Student: The target is the [ribosomal protein bS18]-alanine N-acetyltransferase from Oceanospirillum.

Target sequence: MKKIREVGILELDAVMPIERAAHLTPWTRLMFELGLQRGDTLLGVFIQDRLVGYAMLQKIADEWHLHNIAVQDSLQGQGIGAFLLEAVMDQAREQNLALILLEVRESNVSALHLYRKLGFTEDGVRKDYYAVPGEGRENAILMSCDLT

Starting minibinder: RIPSLFLSPAERRARNRQLLEEFLGRVRAYLAERGIDAFEPVAAFLESLPLDATFRERAEALERNFPKIQPAD

Backbone model:
Amino acid sequence: MKKIREVGILELDAVMPIERAAHLTPWTRLMFELGLQRGDTLLGVFIQDRLVGYAMLQKIADEWHLHNIAVQDSLQGQGIGAFLLEAVMDQAREQNLALILLEVRESNVSALHLYRKLGFTEDGVRKDYYAVPGEGRENAILMSCDLT
Amino acid sequence: RIPSLFLSPAERRARNRQLLEEFLGRVRAYLAERGIDAFEPVAAFLESLPLDATFRERAEALERNFPKIQPAD
């Protein structure tokens, strides 16, 4: 069954293959290490003790900023992303946080649909935020979920 | 009402300054843990970026301009 727990810096070897397969411009190991350096939360989803997805969250005041979320490429479309994001929202509420914020590629229609379904609303656009390999850049949609 | 999204210009600059200081703290700790004596030039570079840069933008710029600080993969 799916289990949620925090992922530590010593487990990044399991994270990196998922990250490289899941994102058009994957985070590097350095980005994960910088995120974990001062207590950011890397929340993982496990099936039979195998990591299959994760989310990186930075607490700023009473908000969680969702910097990265990924699900193992071969397991996408099976509700794992929704399960993980619901757990993030539950934990944010347990901490009395007011808000979760994220950025998402304008072209990522499935992620936009998921976020809207779970109560995120669009707050704005950050132009040319994401690199597109080969050439060019793509806008980010800025979204937030009010937890109060 | 979502305070961070609707801050005044002055409040937004203060929030962004705090985020930069937090990011610099992460970089300082990362370099110290690995015995890399490069914080001053790295900090000066990061302070030269737009103040409203996000975590992602700061980290990507750092990697591009200081490739030797990356961990061996």
């Amino acid at each position: 069954m799916k289990k949620i727990r925090e992922v530590g810096i010593l487990e990044l070897d399991a994270v990196m293959p998922i990250e490289r397969a899941a994102h058009l411009t994957p985070w590097t190991r350095l980005m994960f290490e910088l995120g974990l350096q001062r207590g950011d939360t890397l929340l993982g989803v496990f099936i039979q003790d195998r990591l299959v997805g994760y989310a990186m969250l930075q607490k700023i005041a009473d908000e969680w900023h969702l910097h990265n979320i990924a699900v193992q490429d071969s397991l996408q479309g099976q509700g794992i992303g929704a399960f993980l994001l619901e757990a993030v929202m539950d934990q944010a509420r347990e901490q009395n946080l007011a808000l979760i914020l994220l950025e998402v590629r304008e072209s990522n229609v499935s992620a936009l649909h998921l976020y809207r379904k779970l109560g995120f609303t669009e707050d704005g656009v950050r132009k040319d935020y994401y690199a597109v390999p080969g050439e060019g850049r793509e806008n980010a949609i800025l979204m937030s979920c009010d937890l109060t | 009402r979502i305070p961070s999204l609707f801050l005044s210009p002055a409040e937004r600059r203060a929030r962004n300054r705090q985020l930069l200081e937090e990011f610099l703290g992460r970089v300082r700790a990362y370099l110290a843990e690995r015995g890399i004596d490069a914080f001053e030039p790295v900090a000066a570079f990061l302070e030269s970026l737009p103040l409203d840069a996000t975590f992602r933008e700061r980290a990507e710029a750092l990697e591009r301009n200081f490739p030797k600080i990356q961990p061996a993969d």

All structures and outcomes here are computed predictions, not measurements.

In the first trial, how does the binder's Ala59→Val compare with the starting design?

Tutor: It probably underperforms it by a wide margin. Ala59, in the binder's third helix, rests against the target's Met31, and with valine the binder has no reliable predicted placement. The fit may be too close for a branched side chain. The start remains the working design.

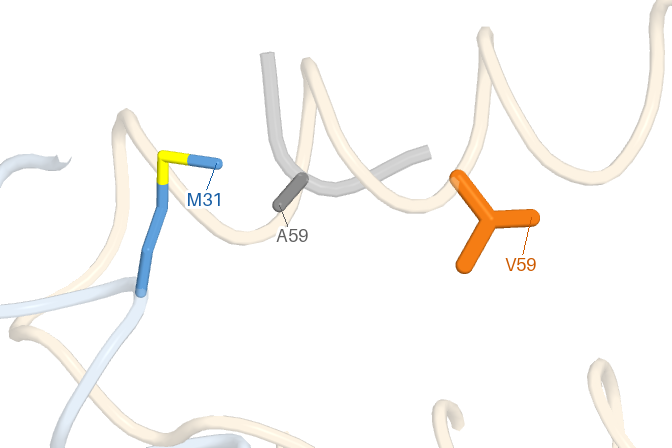
Ala59→Val overlaid on the earlier pose near target Met31, with the old side chain gray, the new one orange and target residues blue. Here and below, any dashes link polar atoms that lie close in one sampled model; the discussion ignores those that don't recur across predictions.

Student: Consider Glu57→Trp. Does it raise, lower or preserve binding?

Tutor: It sharply lowers predicted binding. Glu57, also in helix 3, forms a salt bridge with the target's Arg126 and lies against its Tyr129. The variant's pose is uncertain, but tryptophan cannot supply that negative charge, and its bulk may add to the cost.

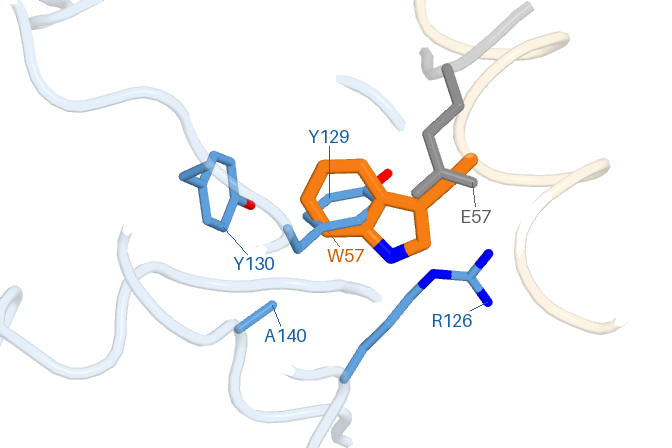
Glu57→Trp overlaid on the earlier pose, with target Arg126, Tyr129 and Tyr130.

Student: If Arg26→Leu were made, would binding suffer?

Tutor: Yes, it is predicted to suffer. Arg26, in helix 1, hydrogen-bonds to the target's backbone at Leu34 and Gly35, pairs with its Asp40, and touches its Leu34, Gln37 and Arg38. Leucine keeps only the Gln37 and Arg38 contacts. The binder shifts, gaining some contacts elsewhere but losing links to the target's Glu63 and Ile60. Perhaps leucine takes up room here without offering polar bonds in return.

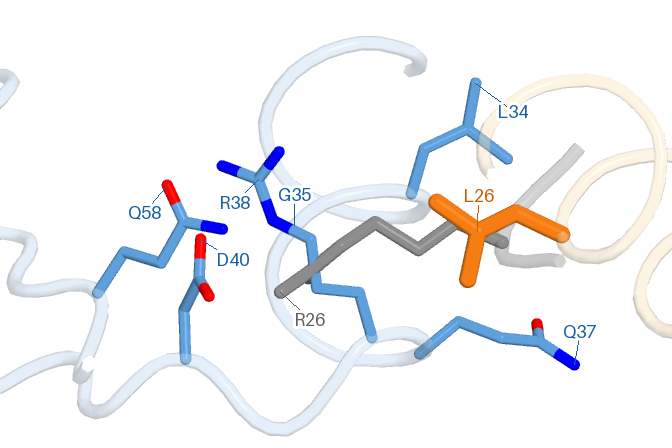
Arg26→Leu with target Leu34, Gly35, Gln37, Arg38 and Asp40.

Student: Should I expect Ala53→Gly to leave binding intact, or change it?

Tutor: Expect a large change for the worse, with no dependable pose. Ala53 sits in the loop before helix 3 and only grazes the target's Arg126, so contacts explain little. Glycine allows more backbone freedom and might loosen that loop.

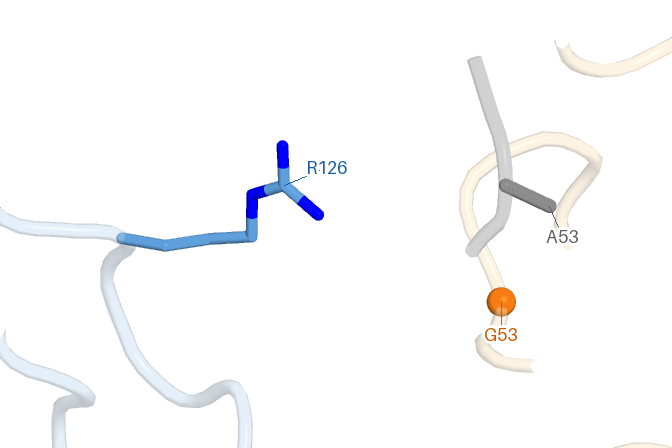
Ala53→Gly with target Arg126.

Student: How does Glu22→Leu change affinity?

Tutor: It greatly lowers predicted affinity, and the binder's placement becomes unclear. Glu22, in helix 1, hardly reaches the target's Gln58, so its direct contacts do not account for the drop.

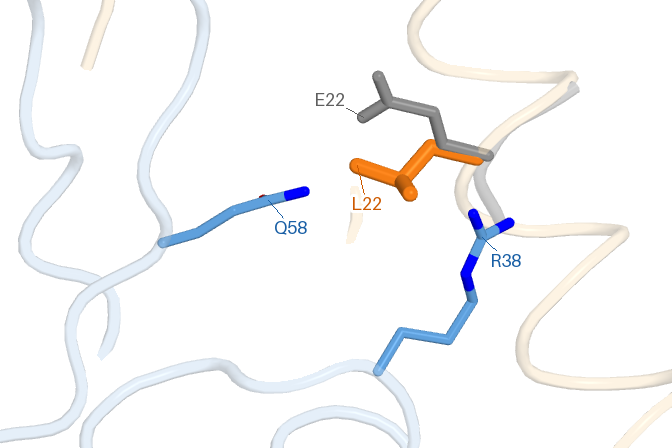
Glu22→Leu overlaid on the earlier pose, with target Arg38 and Gln58.

Student: What verdict would you give Glu60→Ile?

Tutor: Very unfavourable; modelled binding goes down, and no trustworthy pose emerges. Glu60, in helix 3, lies against the target's Met31. Isoleucine might seem a natural partner for methionine, but it branches close to the backbone and may fit less easily than flexible glutamate.

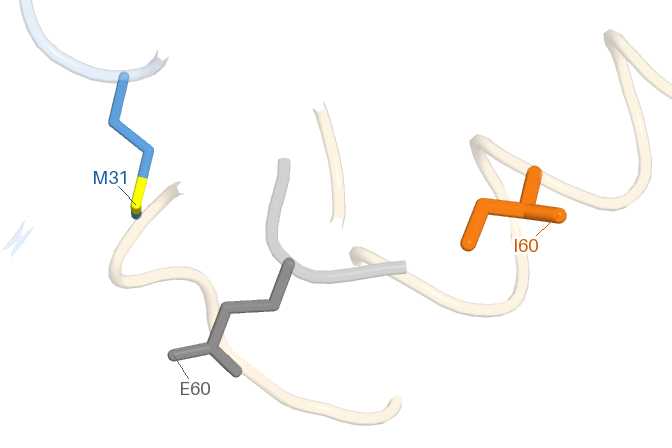
Glu60→Ile overlaid on the earlier pose, with target Met31.

Student: How does Arg56→Tyr compare with the working design?

Tutor: It probably falls far short. Arg56, in helix 3, leans on the target's Tyr129 and Tyr130, whereas the variant cannot be placed with confidence. A flexible, positively charged side chain often suits aromatic neighbours, and a rigid ring may be a poor substitute.

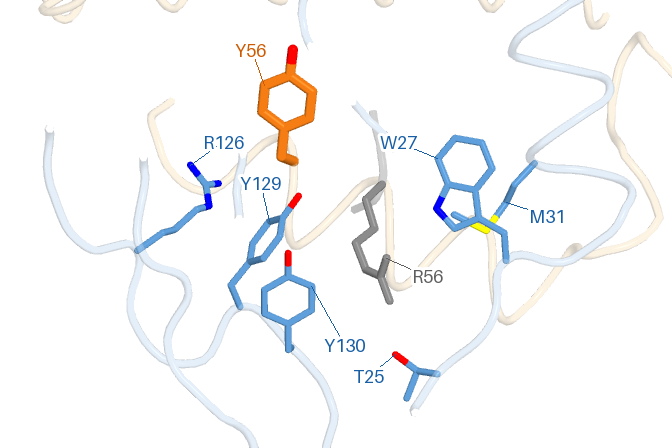
Arg56→Tyr overlaid on the earlier pose, with target Thr25, Met31, Tyr129 and Tyr130.

Student: Consider Arg26→Glu. Does binding rise, fall or hold?

Tutor: Predicted binding falls. Glutamate touches the target's Gln37 and Arg38 and hydrogen-bonds to the latter's backbone, but gives up the bonds to its Leu34, Gly35 and Asp40. As with leucine, the new side chain may not repay the space it occupies, even beside a positive charge.

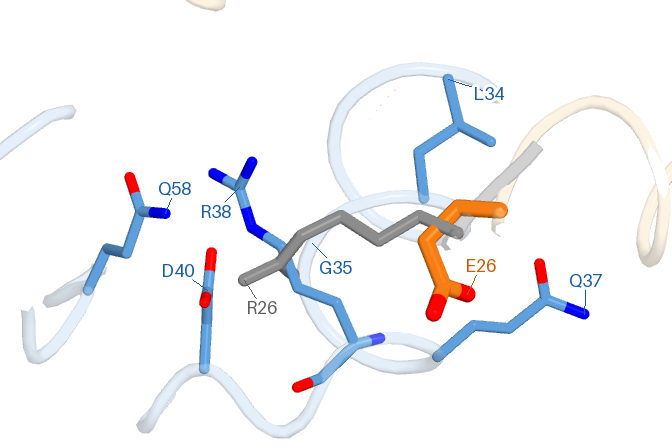
Arg26→Glu with target Leu34, Gly35, Gln37, Arg38 and Asp40.

Student: Would binding suffer with Gly25→Ala?

Tutor: No, it is predicted to hold about steady. Either residue at this helix 1 position merely brushes the target's Arg38, so the added methyl group seems to matter little. The swap is not kept, and the working design is still the start.

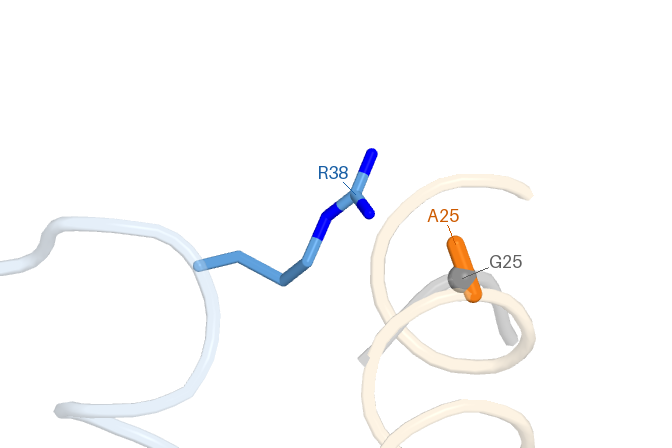
Gly25→Ala with target Arg38.

Student: Would Ala59→Leu leave binding intact, or change it?

Tutor: It changes computed binding much for the worse. Where alanine fits against the target's Met31, leucine, like valine, leaves the pose unresolved. Both are hydrophobic but differently branched, which suggests that size is the trouble.

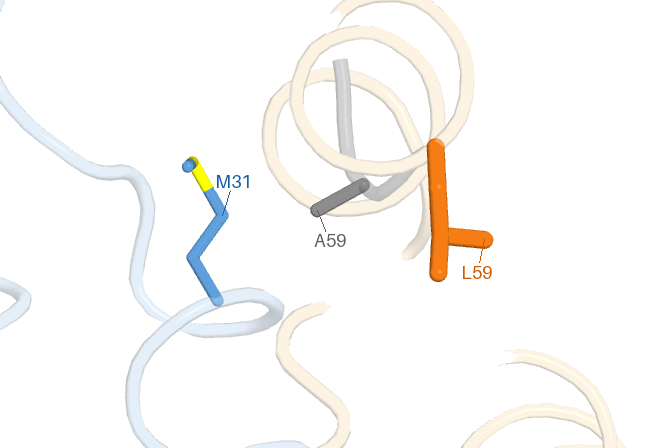
Ala59→Leu overlaid on the earlier pose, with target Met31.

Student: What does Leu19→Phe do to affinity?

Tutor: It is expected to lower it steeply. Leu19, in helix 1, makes a hydrophobic contact with the target's Ile60, and the variant has no convincing placement. Phenylalanine is hydrophobic too, so its larger, flatter shape is the likelier problem.

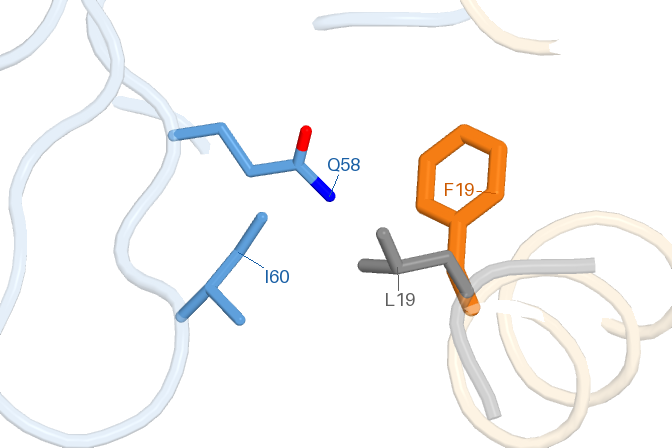
Leu19→Phe overlaid on the earlier pose, with target Gln58 and Ile60.

Student: What is your verdict on Leu5→Trp?

Tutor: Very favourable; predicted binding goes up greatly. Leu5, in the binder's N-terminal loop, touches only the target's Asp123. Tryptophan spreads across the target's strand residues Leu101, Leu102, Glu103, Asp123 and Leu142, and hydrogen-bonds to Asp123. Its broad ring and NH group plausibly suit this mixture of greasy and acidic groups. The binder's Arg1 and Pro3 also gain contacts, while its Asp52, Phe55 and Arg56 lose some. Trp5 joins the working design.

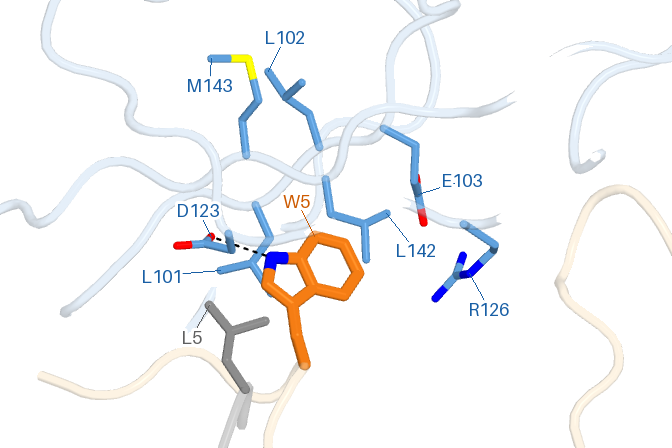
Leu5→Trp with target Leu101, Leu102, Glu103, Asp123 and Leu142.

Student: How does Arg26→Met fare against this new working design?

Tutor: It probably underperforms it badly. Methionine still touches the target's Leu34 and Arg38, but loses the backbone hydrogen bonds, the Asp40 salt bridge and the Gln37 contact. It keeps much of arginine's length without the polar tip, which may again be a poor use of the space.

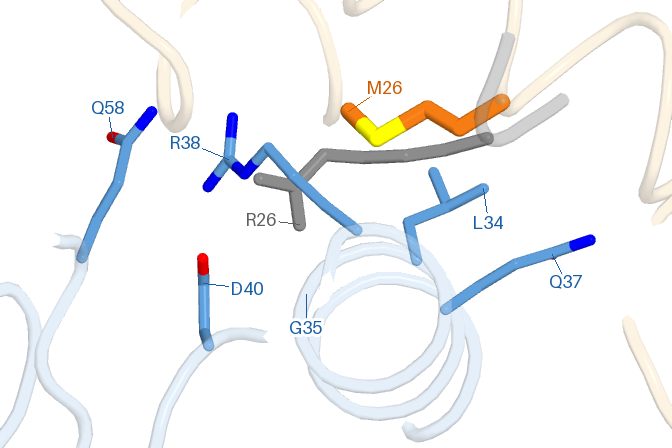
Arg26→Met with target Leu34, Gly35, Gln37, Arg38 and Asp40.

Student: Take Ile2→Trp. Does it raise, lower or preserve binding?

Tutor: It lowers modelled binding. Both side chains, in the N-terminal loop, only skim the target's Glu63 and Leu99, so this tryptophan finds no new surface to cover. The binder's Arg1 loses its backbone hydrogen bond to the target's Asp146, and Arg26 its contact with the target's Arg38, though neither loss is clearly the cause.

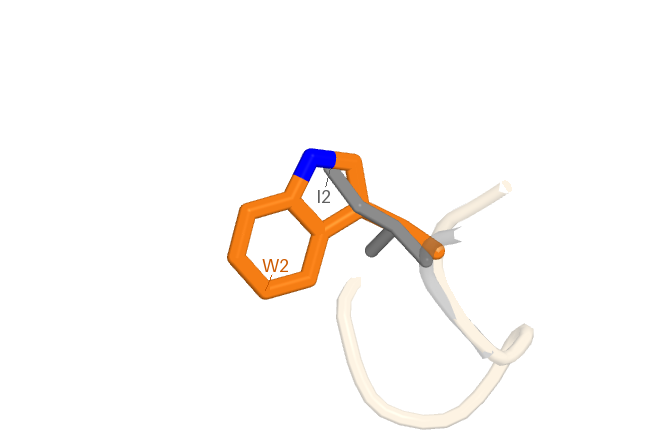
Ile2→Trp, with no target residue near enough to be drawn.

Student: If the binder's Glu33→Arg were made, would binding suffer?

Tutor: Yes, severely, in the prediction. This helix 1 glutamate hydrogen-bonds to the target's Gln37, while arginine instead forms a salt bridge with the target's own Glu33. Meanwhile the binder's Arg26 loses its hydrogen bonds to the target's backbone and sits close to the target's like-charged Arg38. That disturbance may outweigh the new pairing.

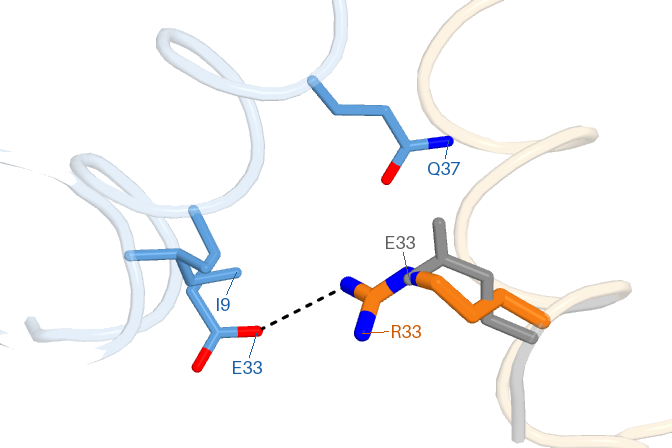
Binder Glu33→Arg with target Ile9, Glu33 and Gln37.

Student: Should I expect the binder's Glu63→Met to change binding or leave it intact?

Tutor: Expect it to change greatly, for the worse. This helix 3 glutamate touches the target's Thr28 and Leu30 and hydrogen-bonds to Thr28. Methionine adds contact with the target's Met31 but drops that bond. The binder's Arg56 also trades hydrogen bonds with the target's Thr25 for contact with its Tyr129 and Tyr130. The polar links to the threonines seem worth more than what is gained.

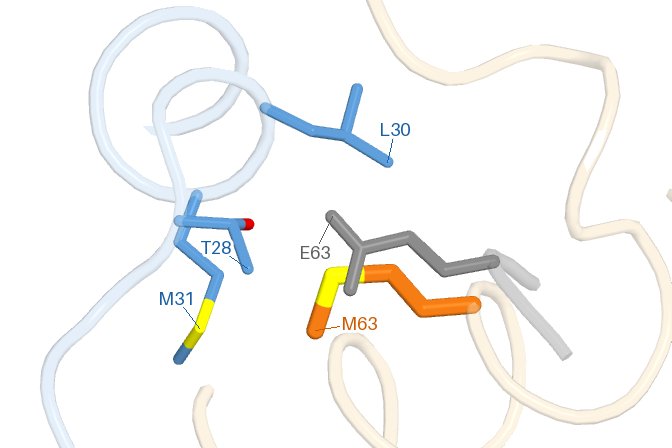
Binder Glu63→Met with target Thr28, Leu30 and Met31.

Student: How does Arg26→Ala change affinity?

Tutor: It raises predicted affinity. Alanine gives up arginine's hydrogen bonds and salt bridge, yet still touches the target's Gln37 and Arg38, so those bonds are dispensable. The binder's Phe55 gains contact with that Arg38, but it also does so with glutamate or methionine at 26, so this alone is no explanation. My inference is that a small residue sits more easily against the target's helix. Ala26 joins Trp5 in the working design.

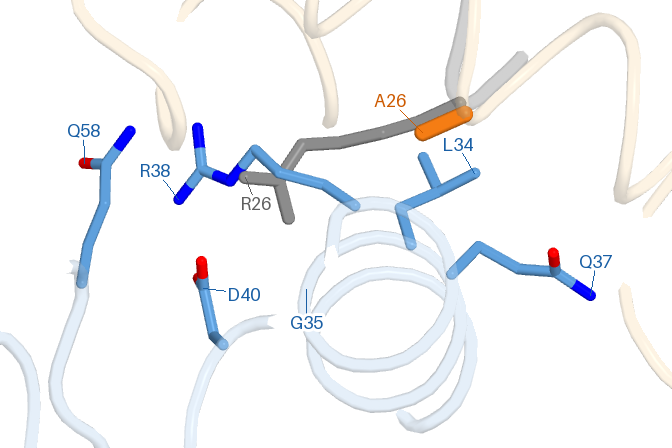
Arg26→Ala with target Leu34, Gly35, Gln37, Arg38 and Asp40.

Student: What verdict does Val27→Phe get?

Tutor: Unfavourable; computed binding goes down. Both residues, in helix 1, meet the target's Leu34, and the variant even adds contacts elsewhere, such as the binder's Leu62 with the target's Leu30. The contacts leave the decline unexplained.

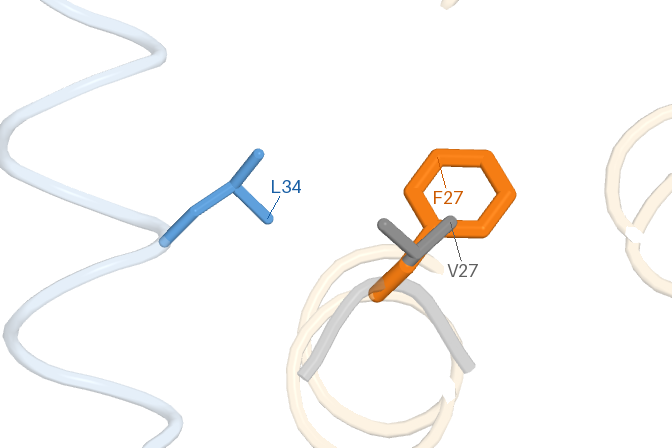
Val27→Phe with target Leu34.

Student: How does Ala26→Tyr compare with the working design?

Tutor: It probably does far worse. Tyrosine reaches the same target residues as alanine, Gln37 and Arg38. The binder's Arg15 and Tyr30 gain contacts, but its Val27 comes away from the target's Leu34. This fits the idea that bulk is costly at 26, and alanine stays.

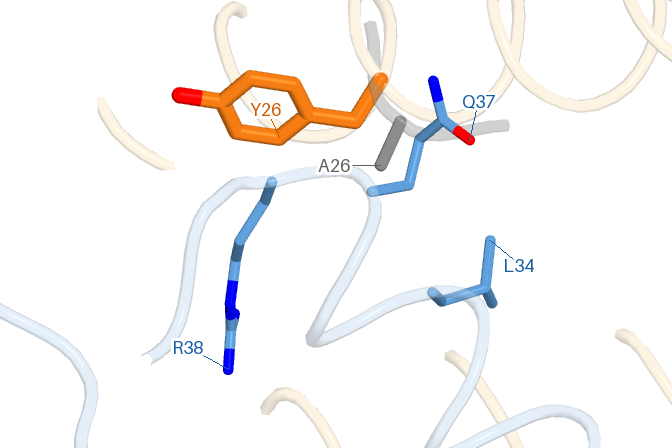
Ala26→Tyr with target Leu34, Gln37 and Arg38.

Student: Which design is best overall?

Tutor: The one carrying Leu5→Trp and Arg26→Ala. It ranks far above the start, and its interface is confidently predicted.

Its sequence: RIPSWFLSPAERRARNRQLLEEFLGAVRAYLAERGIDAFEPVAAFLESLPLDATFRERAEALERNFPKIQPAD

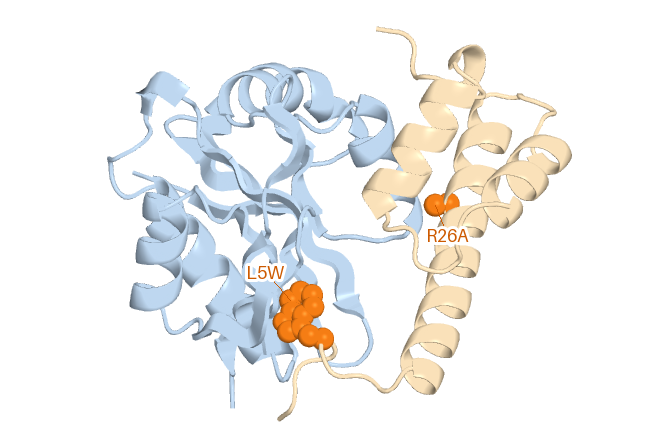
The whole final complex, with the target pale blue, the binder pale orange, and the Leu5→Trp and Arg26→Ala side chains as orange spheres.

Student: So what does this target want from a binder?

Tutor: The predictions favor tryptophan at binder position 5, covering the target's strands around Leu101 and Leu142 and bonding to its Asp123. At 26, facing the target's Gln37 and Arg38, they favor small alanine, then arginine, over leucine, glutamate, methionine or tyrosine.

They also favor keeping the binder's aliphatic Leu19 against target Ile60, compact Val27 against target Leu34, and small Ala59 and flexible Glu60 against target Met31. The binder's aromatic Phe23, Tyr30 and Phe55 gather around that Leu34 too, though no swap tests them. Among the binder's polar residues, Glu33, Arg56 and Glu63 are worth keeping, bonded to the target's Gln37, Thr25 and Thr28 respectively.

The predictions argue against extra bulk at binder positions 2, 19, 27 and 59, glycine at 53, a reversed charge at 33, and hydrophobic replacements for the glutamates at 22, 57, 60 and 63. In this series, a larger side chain pays only where it reaches a broad new patch of the target.